The site presents a mixed chemical problem: its helices expose aliphatic and aromatic side chains right beside charged ones, so a binder must cover greasy surface without stranding polar groups away from water. The target is an RNA polymerase sigma-70 region 2 domain-containing protein from Mucilaginibacter, possibly just one domain of it, and the binder is a nanobody.

Target sequence: MKTTPAEQELIKAIARRDVAGAASLYDQYAGKLFKIICCSIADQQLAVAVLEETMLYIWNNCKDYHKQDSRLLLWMAGVARQMARKRVQSQQGSA

Starting nanobody: QVQLQESGGGLVQPGGSLTLSCAASGYTSSTYSMGWFRQAPGKENEGVAAIVLSSGGTTYADSVKGRFTISRDNAKDTVYLRMNSLKPEDTAIYYCASGRFVLFTGGRDAYWGQGTQVTVSS

Folding the sequences together gives this model.
């Protein structure tokens, strides 16, 4: 499934590094990504920190998305899951 | 109540350098981010750089990438913006903002400093 016109416009806004692109990413996806992170992280403060790291990664690495023939949400969900797993593994190793 | 104190602005010639600082007090959460925004006359507020304090992750506007560096003092809740190779286009009031997701909300729910003027002129 190819990216939608709305997803393509968001990708362009992120590439331009403008405030509207950052706000659109947050408003459209932060809630969805948070739910994904909370599947493995029960601590709300920790989940919020992981969400912020996830969004920063997406923001800084959106160009890498063009190498994958998948929907933008699916790629971002993958980033969120990876970030959450990494944080859980770090806590288990440190505890 | 977070309080932000900015310093380091001034007049500099093109090609010059300045370092801005923003000291935050009254907040200790590791989930905060801090960012620099700027507003030139007749232009919209622009995000310049941001740092996520829990991880040290950073991002920059394309117009300043490679010239500006945001950093954090390990011993203090202080964030710096080192600005090199300044251009007349960098002339603006620079604002520090602190909160959650500062880059992604445009500082909507953030605490803001009073601003510091940076002028790049011959």
């Amino acid at each position: 499934m190819k990216t939608t016109p709305a997803e393509q416009e968001l990708i362009k806004a992120i590439a331009r590094r403008d405030v509207a692109g950052a706000a659109s990413l947050y408003d459209q996806y932060a809630g969805k990504l948070f739910k994904i992170i909370c599947c493995s992280i029960a601590d709300q403060q920790l989940a919020v920190a992981v969400l912020e790291e996830t969004m920063l990664y997406i923001w800084n690495n959106c160009k890498d998305y063009h190498k994958q023939d998948s929907r933008l949400l699916l790629w971002m969900a993958g980033v969120a899951r990876q970030m959450a797993r990494k944080r859980v593994q770090s806590q288990q190793g440190s505890a | 109540q977070v309080q932000l104190q900015e310093s380091g602005g001034g007049l500099v010639q093109p090609g010059g350098s300045l370092t801005l600082s923003c000291a935050a007090s009254g907040y200790t959460s590791s989930t905060y981010s801090m960012g620099w925004f700027r507003q030139a006359p007749g232009k919209e507020n622009e995000g310049v750089a941001a740092i996520v304090l829990s991880s040290g992750g950073t991002t920059y506007a394309d117009s300043v990438k490679g010239r500006f560096t945001i950093s954090r003092d390990n011993a203090k809740d202080t964030v710096y913006l080192r600005m090199n190779s300044l251009k007349p286009e960098d002339t603006a009031i620079y604002y520090c903002a602190s909160g959650r997701f500062v880059l992604f909300t445009g500082g909507r729910d953030a605490y803001w400093g009073q601003g510091t003027q940076v002028t790049v002129s011959s």

All structures here are models, and all effects on binding are computed estimates that no experiment has checked. Each mutant is built on the working design, the best so far, and compared with it. Substitutions are always in the nanobody, numbered sequentially along its chain rather than by an antibody scheme.

## Mutant 1: Phe104→Asp

Phe104, in CDR3, rests against target Ala22, Leu25, Tyr26, Met55, Leu56 and Trp59. Putting aspartate there gives a large predicted loss. No reliable complex emerges, probably because a carboxylate is costly to bury among these largely nonpolar side chains.

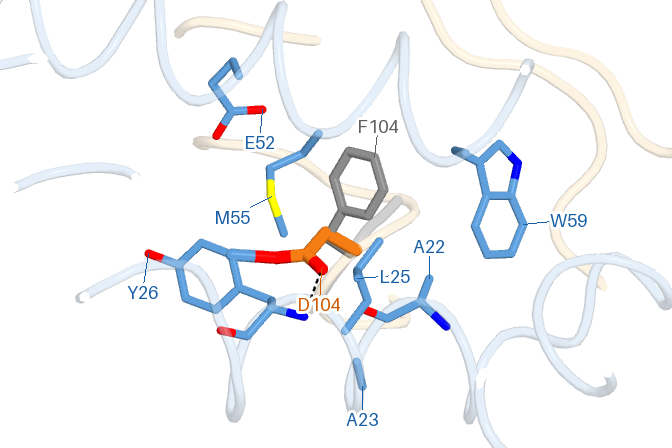
Phe104→Asp near target Leu25, Tyr26, Met55 and Trp59, with the old side chain gray, the new one orange and target residues blue. These views use one predicted model apiece and draw its polar contacts as dashes; the text goes by what most predictions agree on, which may be fewer bonds.

## Mutant 2: Phe101→Tyr

Phe101, also in CDR3, contacts target Tyr26, Val48, Leu51, Glu52 and Met55, and its backbone hydrogen-bonds to Glu52. Tyrosine here is predicted to diminish binding. The pose becomes uncertain; perhaps the added hydroxyl finds neither room nor a partner.

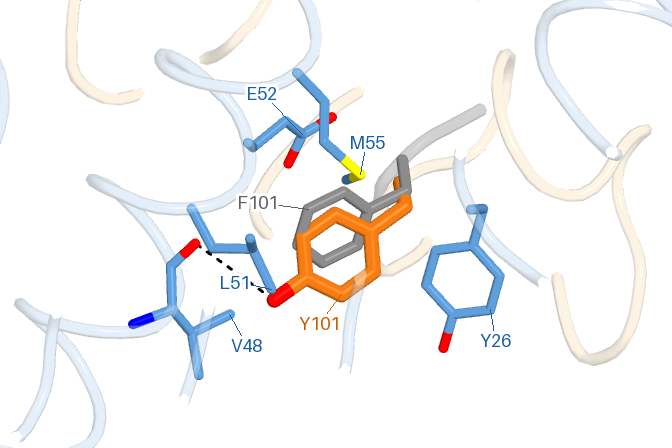
Phe101→Tyr among target Tyr26, Val48, Leu51, Glu52 and Met55.

## Mutant 3: Phe101→His, Leu103→Val, Arg108→Asn

Besides Phe101, this mutant changes CDR3's Leu103, which leans on target Trp59, and Arg108, which forms a salt bridge with target Asp27. It comes out far behind in the prediction, with no dependable pose. Removing the positive charge and shrinking two hydrophobic residues could each contribute.

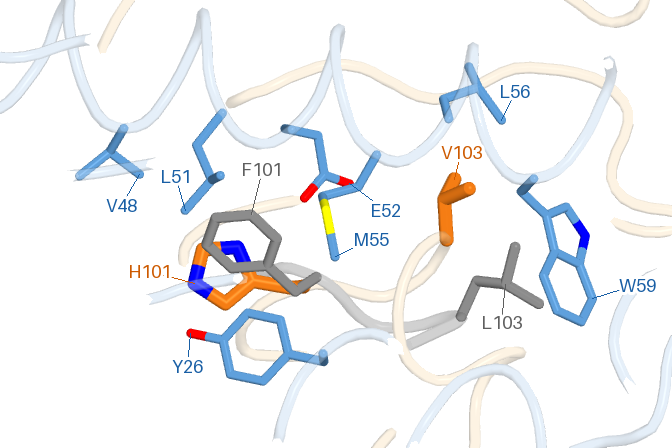
Phe101→His and Leu103→Val with target Tyr26, Met55 and Trp59.

## Mutant 4: Ser33→Gly, Leu103→Pro, Thr105→Gly

Ser33 in CDR1 hydrogen-bonds to target Glu52, while Leu103 and Thr105 in CDR3 touch target Trp59 and Tyr26, respectively. By the model, the mutant is much less likely to bind. Its placement is unresolved. Glycine removes side chains and proline restricts the backbone, so both contacts and loop shape may suffer.

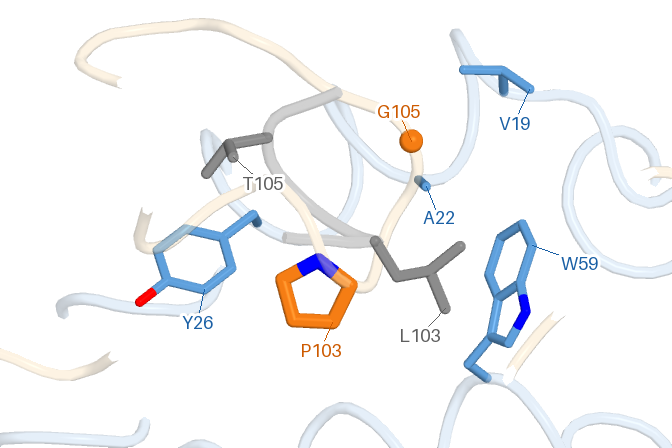
Leu103→Pro and Thr105→Gly near target Ala22, Tyr26 and Trp59.

## Mutant 5: Thr59→Ser, Phe104→Val, Thr105→Met

Thr59 in CDR2 contacts target Leu56 and Trp59 and hydrogen-bonds to Trp59 and Asn60. Phe104 and Thr105 share target Tyr26. Changing all three brings a large predicted loss and no trustworthy pose. Valine may be too short to replace the ring, although its effect is not isolated.

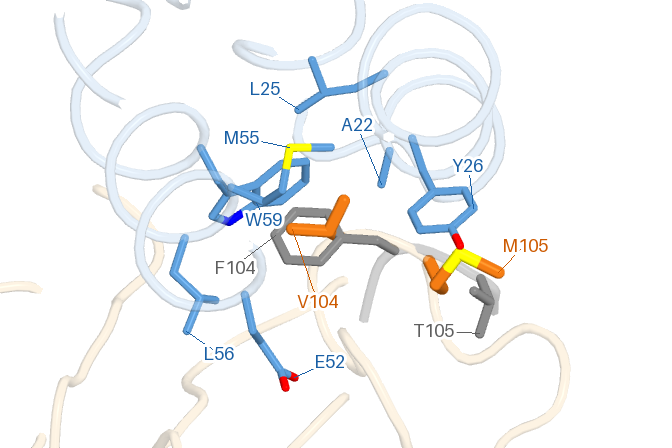
Phe104→Val and Thr105→Met beside target Tyr26, Met55 and Trp59.

## Mutant 6: Phe104→Gly, Arg108→Ser

These substitutions remove the ring lying between target Tyr26 and Trp59 and the charge paired with target Asp27. Binding is predicted to diminish sharply. The model settles on no clear complex, plausibly because hydrophobic packing and a salt bridge disappear together.

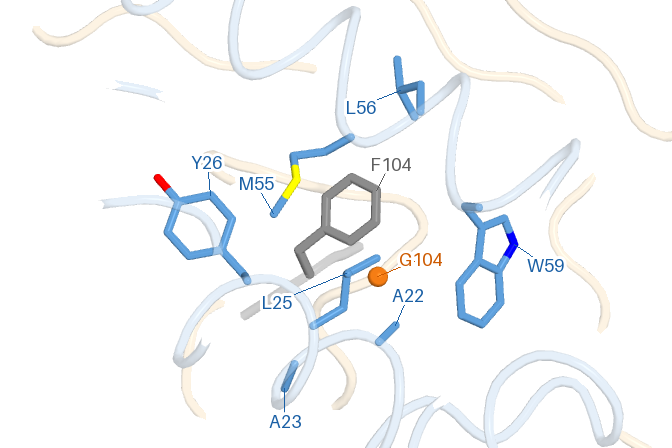
Phe104→Gly facing target Leu25, Tyr26, Met55 and Trp59.

## Mutant 7: Leu103→Ile

Leu103, against target Trp59, is exchanged for its isomer. The prediction is essentially unchanged, and the starting nanobody remains the working design. Ile103 only grazes target Ala22; binder Thr59 loses its hydrogen bond to Trp59, and framework Asp62 its packing against target Arg17. These particular contacts seem to matter little.

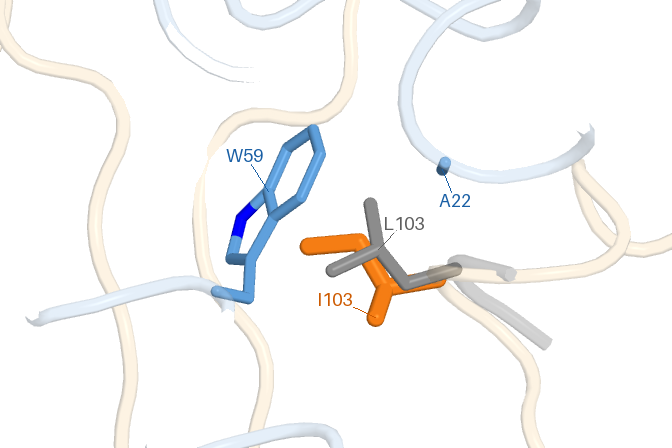
Leu103→Ile near target Ala22 and Trp59.

## Mutant 8: Val52→Leu, Ser54→Leu, Thr59→Ser

In CDR2, Val52 touches target Glu52 and Leu56, Ser54 hydrogen-bonds to target Glu53, and Thr59 meets target Leu56, Trp59 and Asn60. The combination gives a predicted gain, and all three substitutions enter the working design.

Leu52 keeps valine's contacts and also reaches Glu53. Leu54 merely brushes target Ala49, Glu53 and Arg87, while Ser59 hydrogen-bonds to target Arg17 and Trp59. A longer side chain at 52 and a smaller one at 59 may let the loop sit better, but this mutant cannot apportion credit.

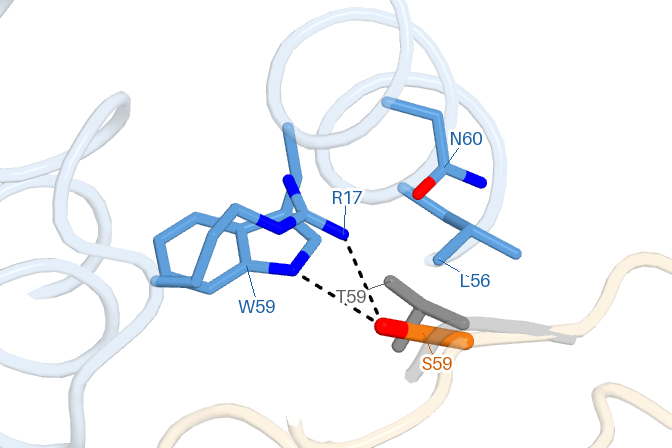
Thr59→Ser among target Arg17, Leu56, Trp59 and Asn60.

## Mutant 9: Thr31→Leu, Phe101→Asn

Thr31 in CDR1 now touches target Ala49, and Phe101 still lies among target Tyr26, Val48, Leu51, Glu52 and Met55. The mutant comes out ahead in the prediction, so both substitutions are carried forward.

Leu31 has no persistent target contact. Asn101 retains Tyr26, Met55 and the backbone bond to Glu52, and adds another hydrogen bond to that glutamate. Binder Tyr32 gains contact with Val48 and Glu52, and Phe104 trades target Leu56 for Ile14. A compact amide may suit this partly polar spot and let its neighbors settle, though Leu31 could also contribute.

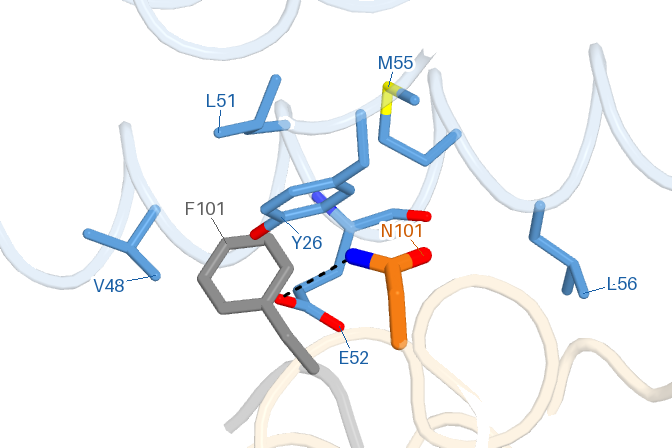
Phe101→Asn beside target Tyr26, Glu52 and Met55.

## Mutant 10: Ser33→Tyr, Thr105→Arg, Arg108→Leu

At this stage Ser33 only skims target Glu52, Thr105 rests on target Tyr26, and Arg108 pairs with target Asp27. The predicted loss is large, and no credible pose remains. Two bulkier side chains may crowd the interface, while leucine cannot supply the salt bridge.

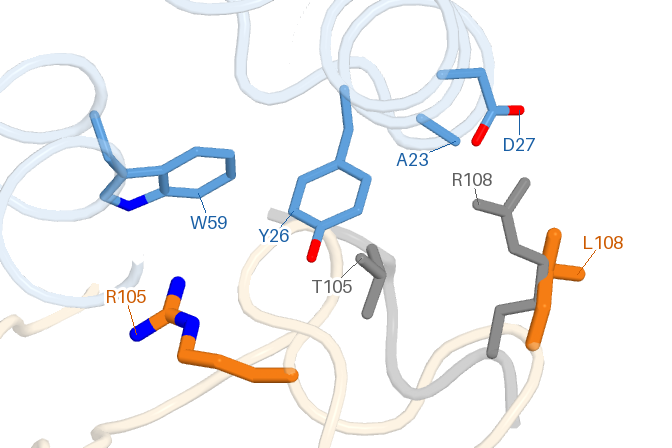
Arg108→Leu and Thr105→Arg, laid onto the working design's pose, near target Tyr26 and Asp27.

## Mutant 11: Phe104→Ile

Phe104 now spans target Ile14, Ala22, Leu25, Tyr26, Met55, Ile58 and Trp59. With isoleucine, the nanobody is less likely to bind, by the model. Ile104 keeps only Tyr26, Met55 and Trp59, and nearby contacts shift, with binder Asn101 leaving Met55. Hydrophobicity alone appears insufficient: the pocket seems to need the ring's breadth and reach.

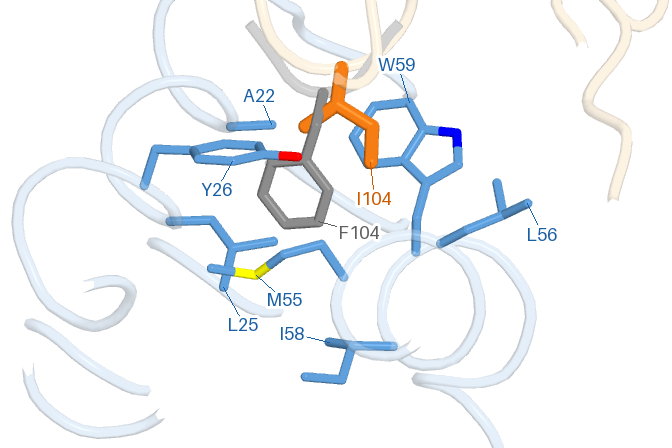
Phe104→Ile among target Leu25, Tyr26, Met55, Ile58 and Trp59.

## Mutant 12: Thr58→Trp

Thr58 in CDR2 hydrogen-bonds through its backbone to target Asn60. Tryptophan is predicted to boost binding and joins the working design. The backbone bond persists, the indole gains no evident target contact, and binder Asn101 loses its extra hydrogen bond to target Glu52. The contacts do not explain this gain.

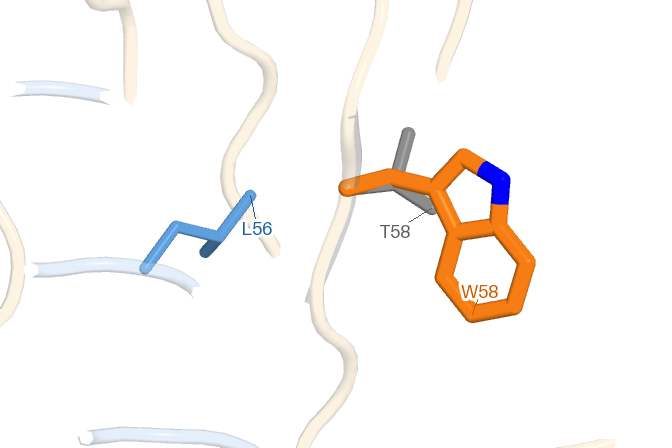
Thr58→Trp with target Leu56.

## Mutant 13: Tyr32→Phe

Tyr32 in CDR1 lies against target Val48, Ala49 and Glu52. Deleting its hydroxyl causes a large predicted loss and leaves the pose in doubt. Tyr32 shows no hydrogen bond to the target, so the reason is unclear; the hydroxyl might support the nanobody's own loops.

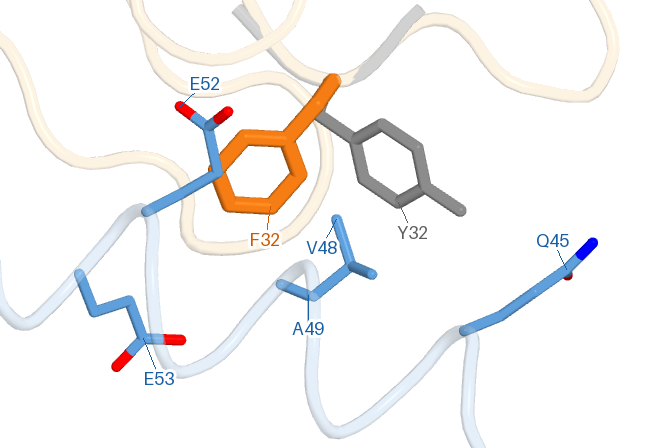
Tyr32→Phe, laid onto the working design's pose, near target Val48, Ala49 and Glu52.

## Mutant 14: Gly99→Pro, Arg100→Lys

In CDR3, Gly99 makes glancing contact with target Glu52, and Arg100 rests on target Val48. This pair falls far behind in the prediction, without a convincing complex. Lysine preserves the charge, so proline's rigid backbone or the missing guanidinium group is a likelier cause.

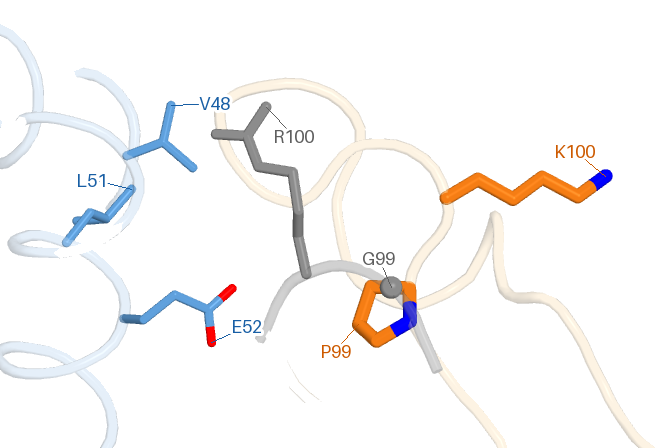
Arg100→Lys and Gly99→Pro, laid onto the working design's pose, beside target Val48, Leu51 and Glu52.

## Mutant 15: Asn101→Phe, Thr105→Pro

Asn101 now hydrogen-bonds to target Tyr26, touches it and Met55, and keeps its backbone bond to Glu52. Thr105 also contacts Tyr26. The mutant is predicted to bind much more weakly, with no secure pose. Phenylalanine was accommodated in earlier designs, which casts suspicion on proline, but losing the amide may matter too.

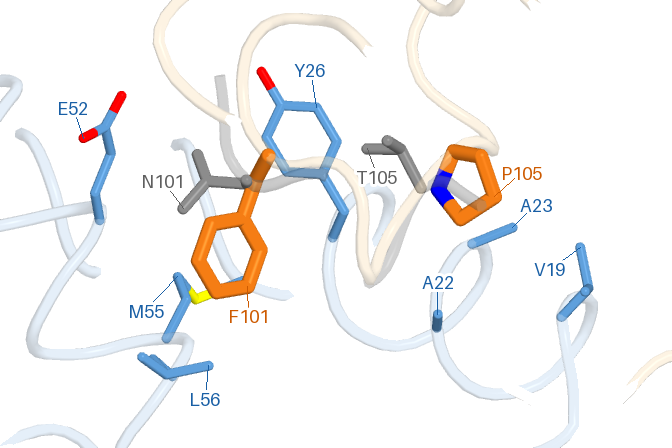
Asn101→Phe and Thr105→Pro around target Tyr26, Glu52 and Met55.

## Mutant 16: Ser59→Thr

Ser59 currently hydrogen-bonds to target Asn60. Restoring the original threonine produces a large predicted loss. Thr59 contacts target Leu56 and Trp59, and bonds to Trp59 instead of Asn60. Binder Asn101 loses its Tyr26 bond and Met55 contact, and Phe104 slips from target Ile14 toward Leu56. One methyl group seems to shift the whole fit, suggesting that serine contributed to mutant 8's predicted gain.

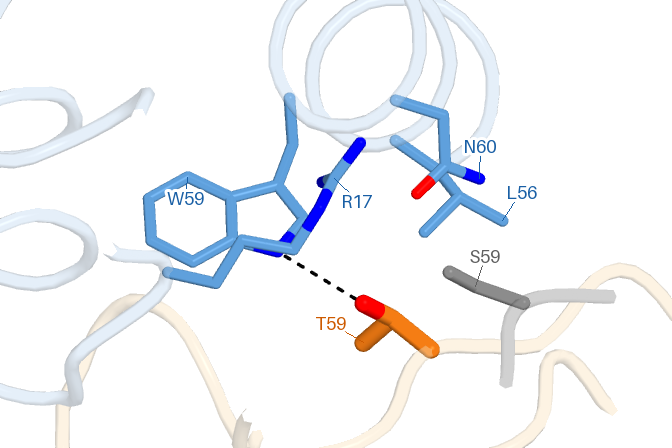
Ser59→Thr among target Arg17, Leu56, Trp59 and Asn60.

## Mutant 17: Ser33→Lys, Phe104→Leu

Ser33 hydrogen-bonds to target Glu52, while Phe104 fills its hydrophobic pocket and forms a backbone-to-backbone hydrogen bond with target Ala23. The model finds this mutant far less likely to bind and cannot place it firmly. Lysine may be too long despite its complementary charge, and leucine may underfill the pocket.

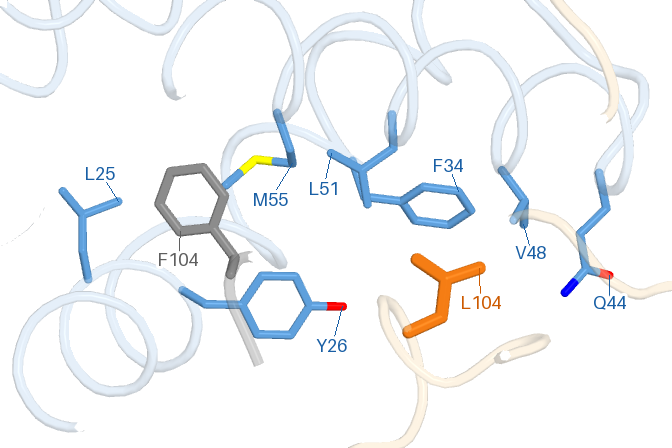
Phe104→Leu, laid onto the working design's pose, with target Leu25, Tyr26 and Met55.

## What the target asks of a binder

The best design is mutant 12, carrying Thr31→Leu, Val52→Leu, Ser54→Leu, Thr58→Trp, Thr59→Ser and Phe101→Asn. It comes out far ahead of the start in the prediction, with a confidently modeled interface.

Final nanobody: QVQLQESGGGLVQPGGSLTLSCAASGYTSSLYSMGWFRQAPGKENEGVAAILLLSGGWSYADSVKGRFTISRDNAKDTVYLRMNSLKPEDTAIYYCASGRNVLFTGGRDAYWGQGTQVTVSS

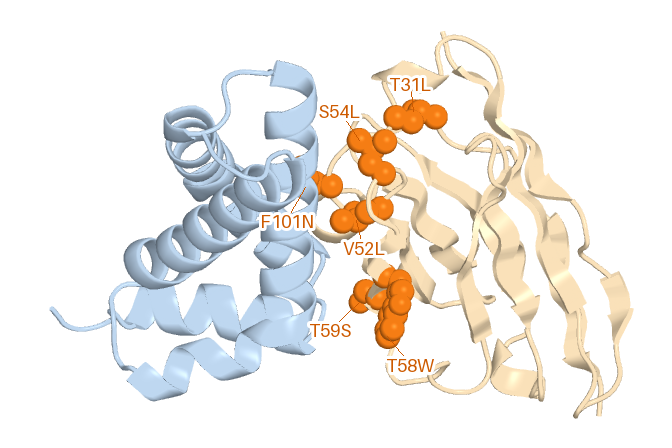
The final complex, with the target pale blue, the nanobody pale orange and side chains that differ from the start as orange spheres.

The predictions favor phenylalanine at binder position 104, filling the pocket lined by target Ile14, Leu25, Tyr26, Met55, Ile58 and Trp59. Around it, they favor tyrosine at 32 against target Val48 and Glu52, and a small serine at 59 beside target Asn60. Tryptophan is preferred to threonine at 58, for reasons unknown, and position 103 accepts leucine or isoleucine.

Other preferences rest on combined substitutions and are less certain: a compact polar Asn101 between target Tyr26 and Glu52, an aliphatic Leu52 over target Leu56, a small Ser33 bonding to Glu52, and a positive Arg108 opposite target Asp27.

The predictions argue against charged or smaller side chains at 104, tyrosine at 101, phenylalanine at 32 and threonine at 59. Prolines in CDR3 and bulky residues at 33 also appear unfavorable, although neither is tested alone.